# A nanobody on the helices and strand of a DUF3783 protein

The binder covers a surface made of a strand, its neighbouring loops and the helices on either side. This surface belongs to a DUF3783 domain-containing protein from Acetoanaerobium, and the binder is a nanobody.

Target sequence: MEKIILYGLNDERTKQIHELLNNHGFENIKFISNEMSNCITGFLHDLDGYTPDRKDGVKAPEIEFMMISGFDGERINQLVSAFKTNQIERPVTSALTPSNKDWIFADLVNEVYEEHLYMTSQMNNQK

Starting nanobody: QVQLVESGGGLVQAGGSLRLSCAASGRTYRVYAMGWFRQAPGKERESVAAISWYNGKTHYADSVKGRFTISRDNSKNTVYLQMNSLKPEDTAVYYCAASLSLGREIRELYDYWGQGTQVTVSS

Backbone model:
Amino acid sequence: MEKIILYGLNDERTKQIHELLNNHGFENIKFISNEMSNCITGFLHDLDGYTPDRKDGVKAPEIEFMMISGFDGERINQLVSAFKTNQIERPVTSALTPSNKDWIFADLVNEVYEEHLYMTSQMNNQK
Amino acid sequence: QVQLVESGGGLVQAGGSLRLSCAASGRTYRVYAMGWFRQAPGKERESVAAISWYNGKTHYADSVKGRFTISRDNSKNTVYLQMNSLKPEDTAVYYCAASLSLGREIRELYDYWGQGTQVTVSS
């Protein structure tokens, strides 16, 4: 089944994106709090065989992130198009894979955050 | 908007090598990943290799592991695909793509595409 995991949105972005997704037929949406970010990714996607195990002392940084599972290519295209045609900026997006389902969710978000810090450093150095 | 221009394709004998280049221009500071895809006649476009733009992590299709190497030169906004030990099955149009997300092997998460460059491997 299709699932959309959203993390790191402020209240305005949460409302905007939630409405966008619902209006375009995407209904299985789960908002992950910072407190939940140290769970295993497969558990957050409700995969069979995953427990609510958590990695103590680990929390994701606050950056927007969207993770999807159970989508085929057509549905991914529809999702991407919904954001584009409505001129709503899409959070950095990843899909659930056999390799990342066993990661702590915060570690995945941190990879996005590290790329973001590098981008920001490069832009600032251009001043 | 990001524009992508591929080069380096051509005809090569089996066992040979080619190096593809993809020059990116425009608003490239928002690109998280670059990838190479290929499409043989009558087949769907498939992932070949991907690289995270800044941290350099790579991903390869099983069919090309050990033979192909993706790399980047951020000072030139250019991504390369070194293709060694080429086989007739590698014959395809090769497309460069850029993702504003962590697209990896997922074609639909790539936002910008080049026009493609033909690679033909003769037996």
């Amino acid at each position: 089944m299709e699932k959309i995991i959203l993390y790191g949105l402020n209240d305005e972005r949460t409302k905007q994106i939630h409405e966008l997704l619902n209006n375009h037929g995407f209904e299985n949406i789960k908002f992950i709090s910072n407190e939940m970010s140290n769970c295993i990714t497969g558990f957050l996607h409700d995969l069979d065989g995953y427990t609510p195990d958590r990695k103590d002392g680990v929390k994701a940084p606050e950056i927007e992130f969207m993770m999807i599972s159970g989508f085929d290519g057509e549905r991914i295209n529809q999702l991407v198009s919904a954001f584009k045609t409505n001129q709503i900026e899409r959070p950095v997006t990843s899909a659930l894979t056999p390799s990342n389902k066993d990661w702590i969710f915060a570690d995945l978000v941190n990879e996005v955050y590290e790329e973001h810090l590098y981008m920001t450093s490069q832009m600032n150095n251009q001043k | 908007q990001v524009q992508l221009v591929e080069s380096g394709g051509g005809l090569v004998q089996a066992g040979g090598s080619l190096r593809l280049s993809c020059a990116a221009s425009g608003r490239t500071y928002r690109v998280y990943a670059m990838g190479w895809f290929r499409q043989a006649p009558g087949k769907e476009r498939e992932s070949v290799a991907a690289i995270s733009w800044y941290n350099g992590k790579t991903h390869y299709a099983d069919s090309v592991k050990g033979r192909f190497t993706i790399s980047r030169d951020n000072s030139k906004n250019t991504v390369y695909l070194q293709m060694n030990s080429l086989k007739p099955e590698d014959t395809a149009v090769y497309y460069c793509a850029a993702s504003l997300s962590l697209g990896r092997e997922i074609r639909e998460l790539y936002d910008y595409w080049g026009q493609g460059t033909q690679v033909t491997v003769s037996s």

Residues are numbered sequentially along each chain, not by an antibody scheme. Every structure and every effect on binding described here comes from computation, not experiment. Each trial makes one substitution in the running best, which at first is the starting nanobody, and is judged against it.

## CDR2 along a target helix

Trial 1. How would you characterise the binding outcome of N55->R in CDR2?

Result: Predicted binding improves. N55 hydrogen-bonds to target E115. R55 keeps the backbone bond to E115, packs against target E114 and forms salt bridges with target E111 and E114. A long, positive side chain plausibly suits this run of glutamates. Elsewhere, binder Y32 gains packing and a hydrogen bond with target H116, and binder S52 bonds to E115. R55 joins the running best.

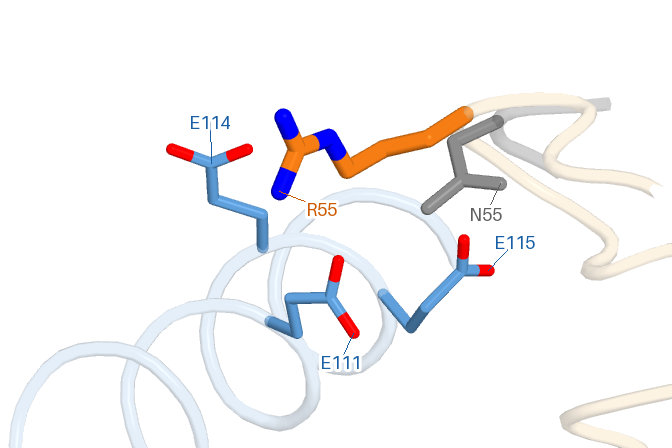
N55->R beside target E111, E114 and E115, with the old side chain gray, the new one orange and target residues blue. Only one of the repeated predictions is pictured each time, with dashes for its possible hydrogen bonds; the discussion ignores those that don't recur across predictions.

## CDR3 and CDR1 near target V92

Trial 2. Is the L100->Y variant, in CDR3, a stronger binder?

Result: No, it is predicted to be weaker. Leucine and tyrosine both only graze target V92, so the aromatic ring adds no useful contact. Binder R55 also loses its salt bridge to target E111, which suggests an indirect cost. L100 stays.

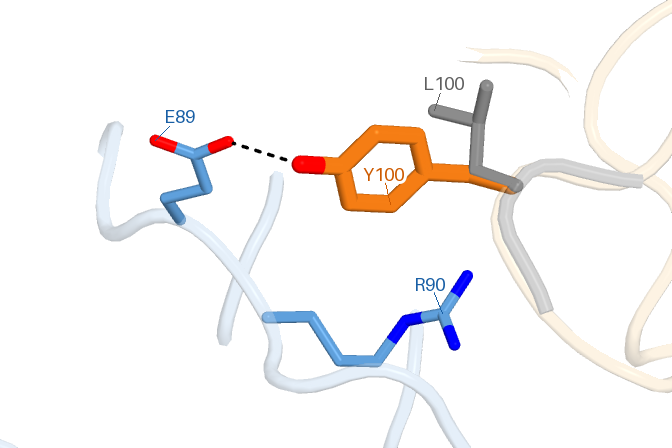
L100->Y with target E89 and R90.

Trial 3. Is L100->P, at the same position, deleterious to binding?

Result: Yes, the model finds it deleterious. Proline brushes target R90 as well as V92. Binder D111 gains a salt bridge to target K84, while binder W53 loses a backbone hydrogen bond to target E115. Proline's restricted backbone may shift the loops, but these mixed changes leave the cause open.

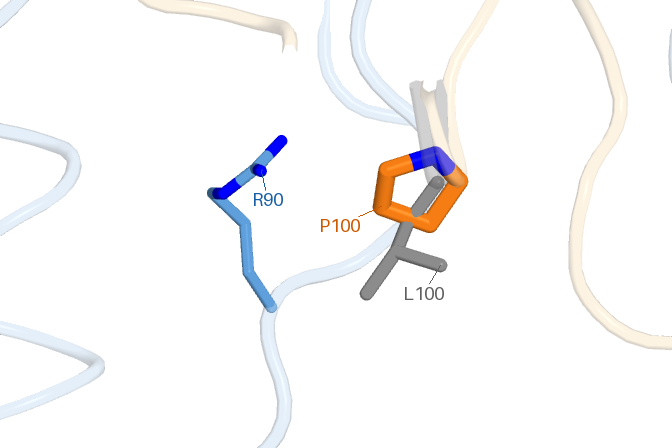
L100->P with target R90.

Trial 4. What binding outcome would you expect from Y32->N in CDR1?

Result: Predicted binding is greatly impaired. Y32 packs against target V92, E115 and H116 and hydrogen-bonds to H116. Asparagine makes only glancing contact with V92 and E115, and binder R55 loses its salt bridge to target E111. The large ring probably fills a space between the strand region and the helix that a short amide cannot. Y32 is kept.

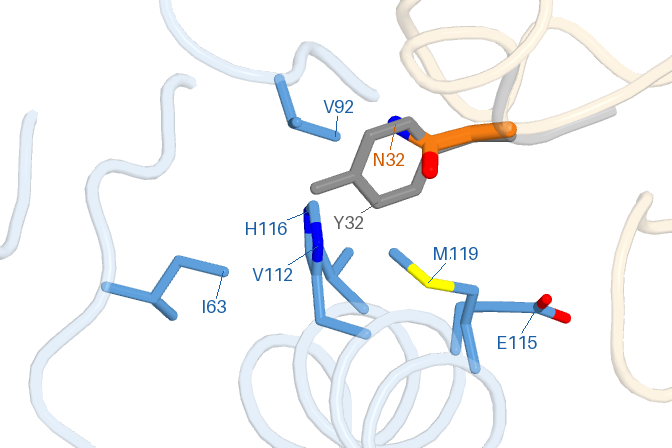
Y32->N among target I63, V92, V112, E115, H116 and M119.

## CDR2 against target E115 and Y118

Trial 5. Does Y54->S in CDR2 make a stronger binder?

Result: No, the computed binding is weaker. Like tyrosine, serine packs against target E115 and Y118 and makes a backbone hydrogen bond to E115. It even adds another hydrogen bond to that glutamate, though binder Y32 loses its bond to target H116. A new polar contact does not guarantee a better interface overall.

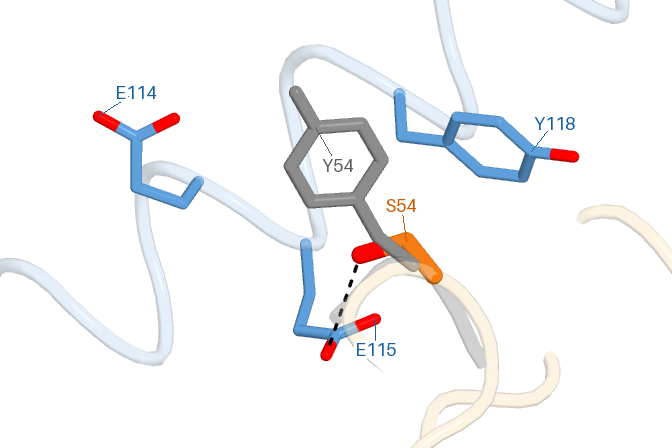
Y54->S with target E114, E115 and Y118.

Trial 6. Does Y54->L harm binding of the target?

Result: Yes, it is predicted to be harmful. Leucine preserves the tyrosine's contacts with target E115 and Y118, but its neighbours lose theirs. Binder S52 and W53 give up hydrogen bonds to E115, and R55 stops packing against target E114. Position 54 may influence how the whole loop sits. The running best still differs from the start only by R55.

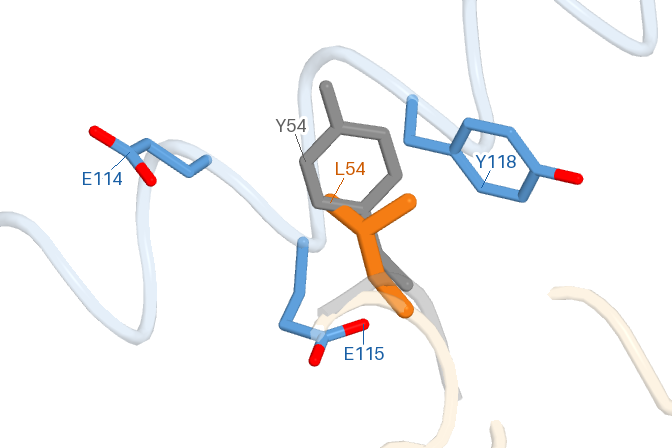
Y54->L with target E114, E115 and Y118.

## CDR3 and CDR1 across the site

Trial 7. How would you describe the effect of D111->P in CDR3?

Result: Modelled binding is severely impaired. Binder D111 forms a salt bridge with target R90. With proline, the nanobody cannot be placed reliably on the target, so there are no new contacts to read. Proline removes the charge and constrains the backbone, and either could matter.

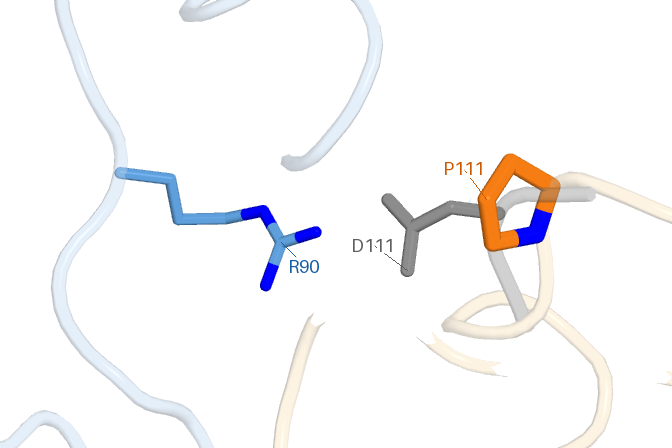
D111->P with target R90.

Trial 8. Is the L102->R variant, also in CDR3, a stronger binder?

Result: Yes, it is predicted to be stronger. L102 packs against target V112. Arginine retains that contact, adds packing on target V92, hydrogen-bonds to target S94 and forms salt bridges with target E111 and E115. Its hydrocarbon stem appears to do leucine's job while its charged tip reaches the glutamates. The gain comes despite binder Y32 losing contact with target H116 and binder S52 losing its bond to E115. The running best now carries R55 and R102.

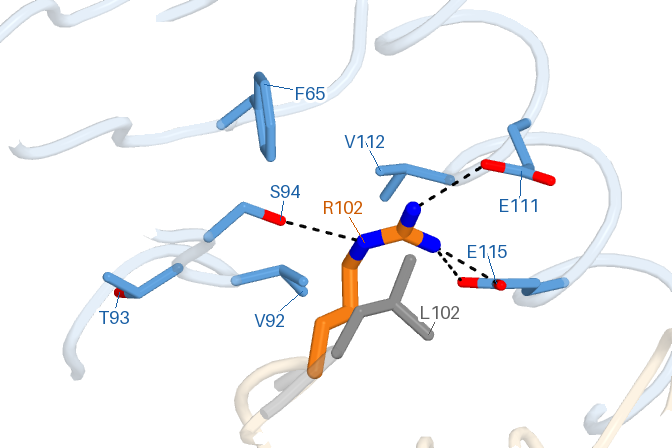
L102->R among target F65, V92, T93, S94, E111, V112 and E115.

Trial 9. Is Y29->D in CDR1 deleterious to binding?

Result: Yes, the prediction is unfavorable. Both residues pack against target M123, and the variant adds packing between binder R102 and target E111, so the contacts alone do not explain the loss. A methionine is likely better matched by an aromatic ring than by a small carboxylate. Y29 stays.

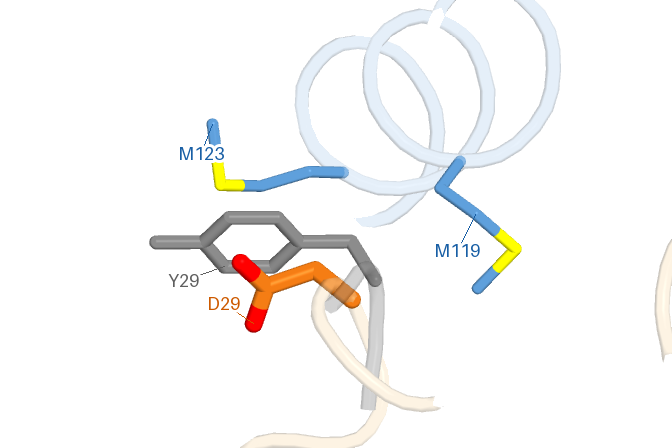
Y29->D with target M119 and M123.

Trial 10. How would you characterise the outcome of D111->Q in CDR3?

Result: Predicted binding falls sharply. Glutamine cannot reproduce the aspartate's salt bridge to target R90, and again no dependable bound structure emerges. Because glutamine lacks proline's backbone constraint, the lost negative charge is the simplest explanation for both outcomes. D111 is retained.

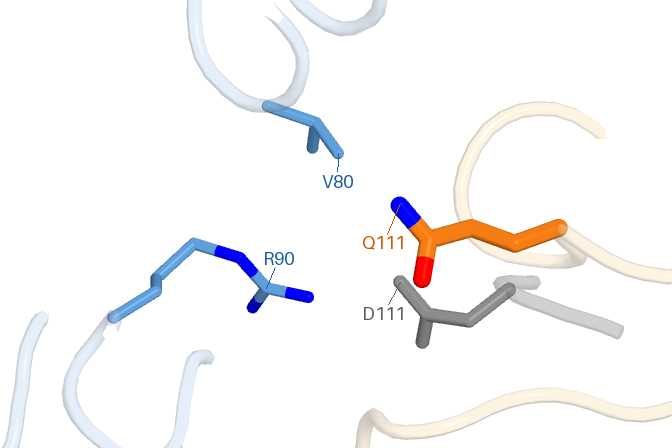
D111->Q with target V80 and R90.

## CDR2 and the helix face

Trial 11. With R55 and R102 in place, does Y54->N give a stronger binder?

Result: No, it is expected to bind more weakly. In this running best, Y54 packs against target E114, E115 and Y118. Asparagine keeps E115 and Y118 but loses E114, while binder R102 gains packing on target E111. These small shifts offer no clear cause.

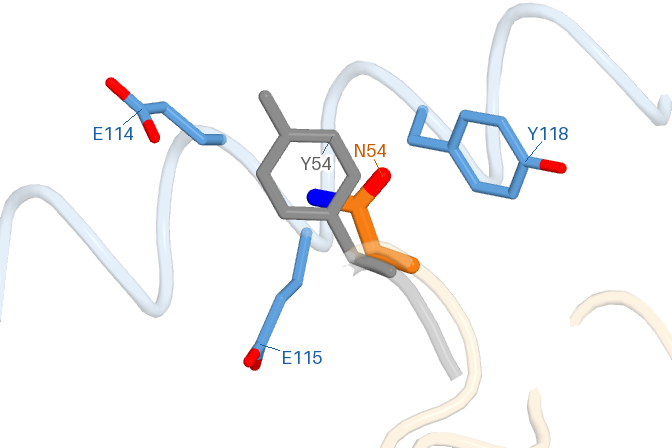
Y54->N with target E114, E115 and Y118.

Trial 12. Is Y54->A deleterious to binding of the target?

Result: No, it is predicted to be advantageous. Alanine also keeps target E115 and Y118 and loses E114, so that loss alone cannot explain the asparagine result. Here, binder R55 gains packing on target E111 and a salt bridge with E115. A methyl group may let the neighbouring arginine settle better. Smallness is no general rule, since serine fared worse than tyrosine, although that was before R102 was present. A54 joins R55 and R102 in the running best.

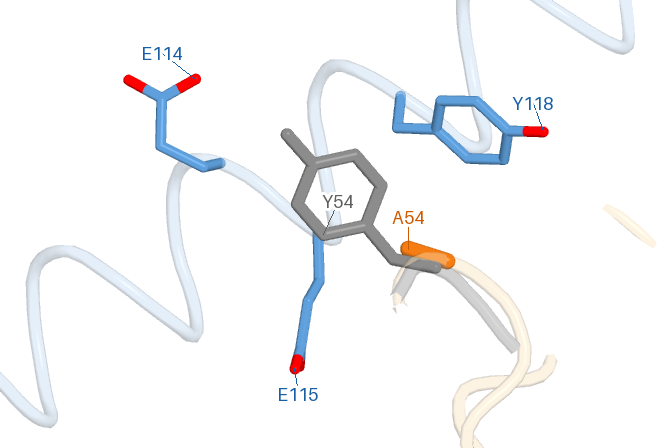
Y54->A with target E114, E115 and Y118.

## CDR3 along the target strand

Trial 13. What binding outcome follows from S101->L in CDR3?

Result: Computed binding is much poorer. S101 hydrogen-bonds to target R90 and to the backbone of target T93, and it packs against T93. The leucine variant has no trustworthy placement on the target. Leucine lacks the hydroxyl and is probably too bulky for this close approach to the strand.

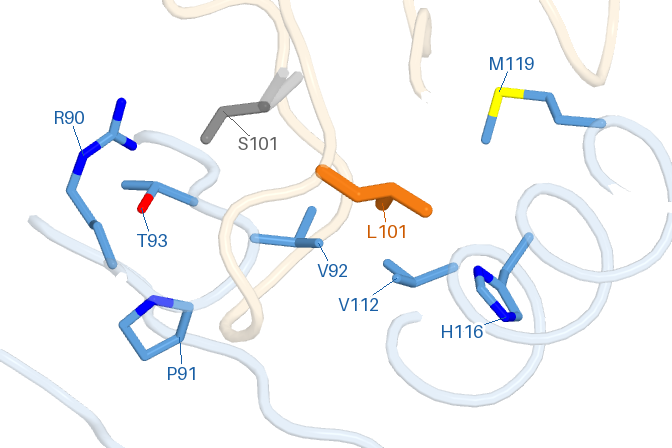
S101->L, laid onto the earlier design's pose, among target R90, P91, V92, T93, V112, H116 and M119.

Trial 14. Is the L100->T variant a stronger binder?

Result: No, it is predicted to bind about as well. Threonine lightly touches target R90 and V92, where leucine grazes only V92. Packing of binder Y32 on target M119 and of binder R102 on target S94 disappears at no evident cost. Position 100 seems to contribute little directly, although tyrosine and proline show that it does not accept everything. L100 stays.

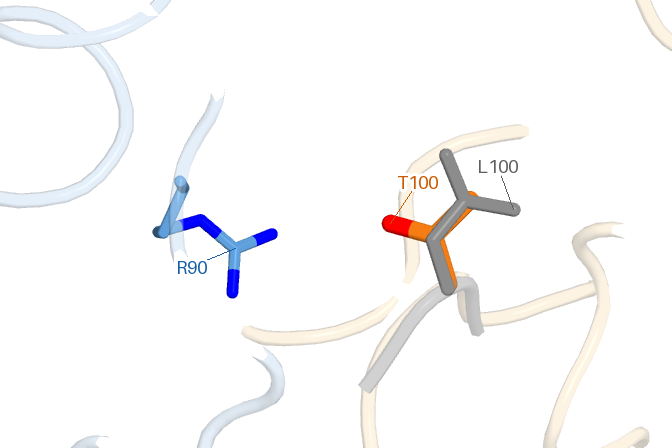
L100->T with target R90.

Trial 15. Does L109->I in CDR3 hurt binding?

Result: Yes, it is predicted to be highly deleterious. L109 packs against target I76 and T93, whereas the isoleucine variant yields no reliable complex. The residues are isomers, so shape is the likely issue: branching nearer the backbone may spoil the fit or the loop's conformation. L109 is kept.

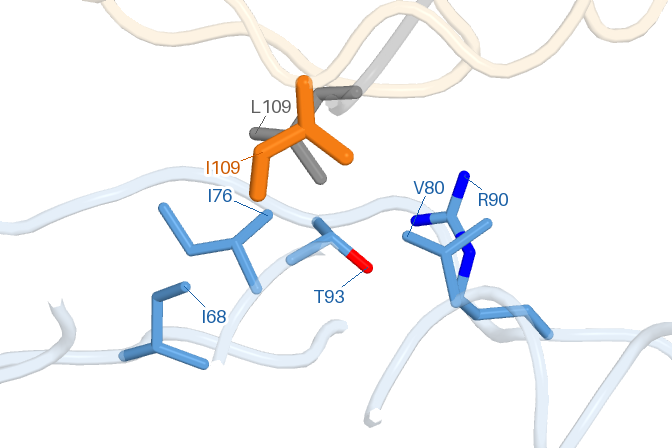
L109->I among target I68, I76, V80, R90 and T93.

## The whole interface

The best design overall combines Y54->A, N55->R and L102->R. Its predicted binding is far better than that of the starting nanobody, and its interface is modelled with confidence.

Final nanobody: QVQLVESGGGLVQAGGSLRLSCAASGRTYRVYAMGWFRQAPGKERESVAAISWARGKTHYADSVKGRFTISRDNSKNTVYLQMNSLKPEDTAVYYCAASLSRGREIRELYDYWGQGTQVTVSS

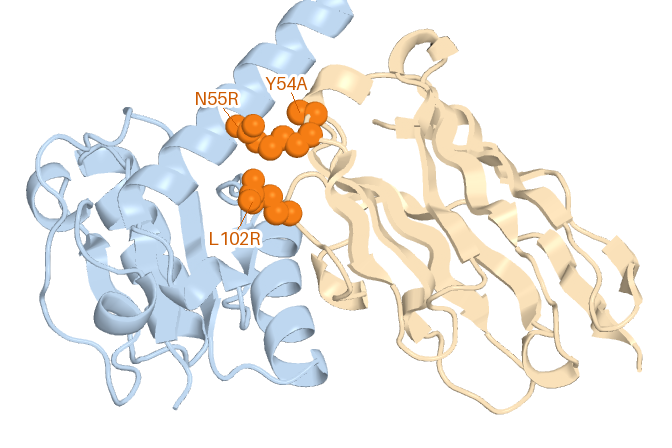
The final complex, with the target pale blue, the binder pale orange and the side chains that differ from the start as orange spheres.

## What this target wants from a binder

The predictions favor long, positive side chains facing target E111 and E115. Binder R55 and R102 supply them, alongside the untested K57, and R102 also packs against target V92 and V112. Target R90 calls for the opposite charge, provided by binder D111, and for the small hydrogen-bonding S101, which also engages the strand at target T93.

Around these polar contacts, the models favor well-fitted packing: aromatic Y32 against target V92, E115 and M119, aromatic Y29 against target M123, and leucine at 109 against target I76 and T93. At binder position 54, alanine is preferred when both new arginines are present, while position 100 accepts leucine or threonine.

The predictions argue most strongly against removing the charge of binder D111, replacing S101 with a bulky hydrophobic residue, shrinking Y32 to asparagine or exchanging L109 for isoleucine. They also disfavor aspartate at 29, tyrosine or proline at 100, and serine, leucine or asparagine at 54.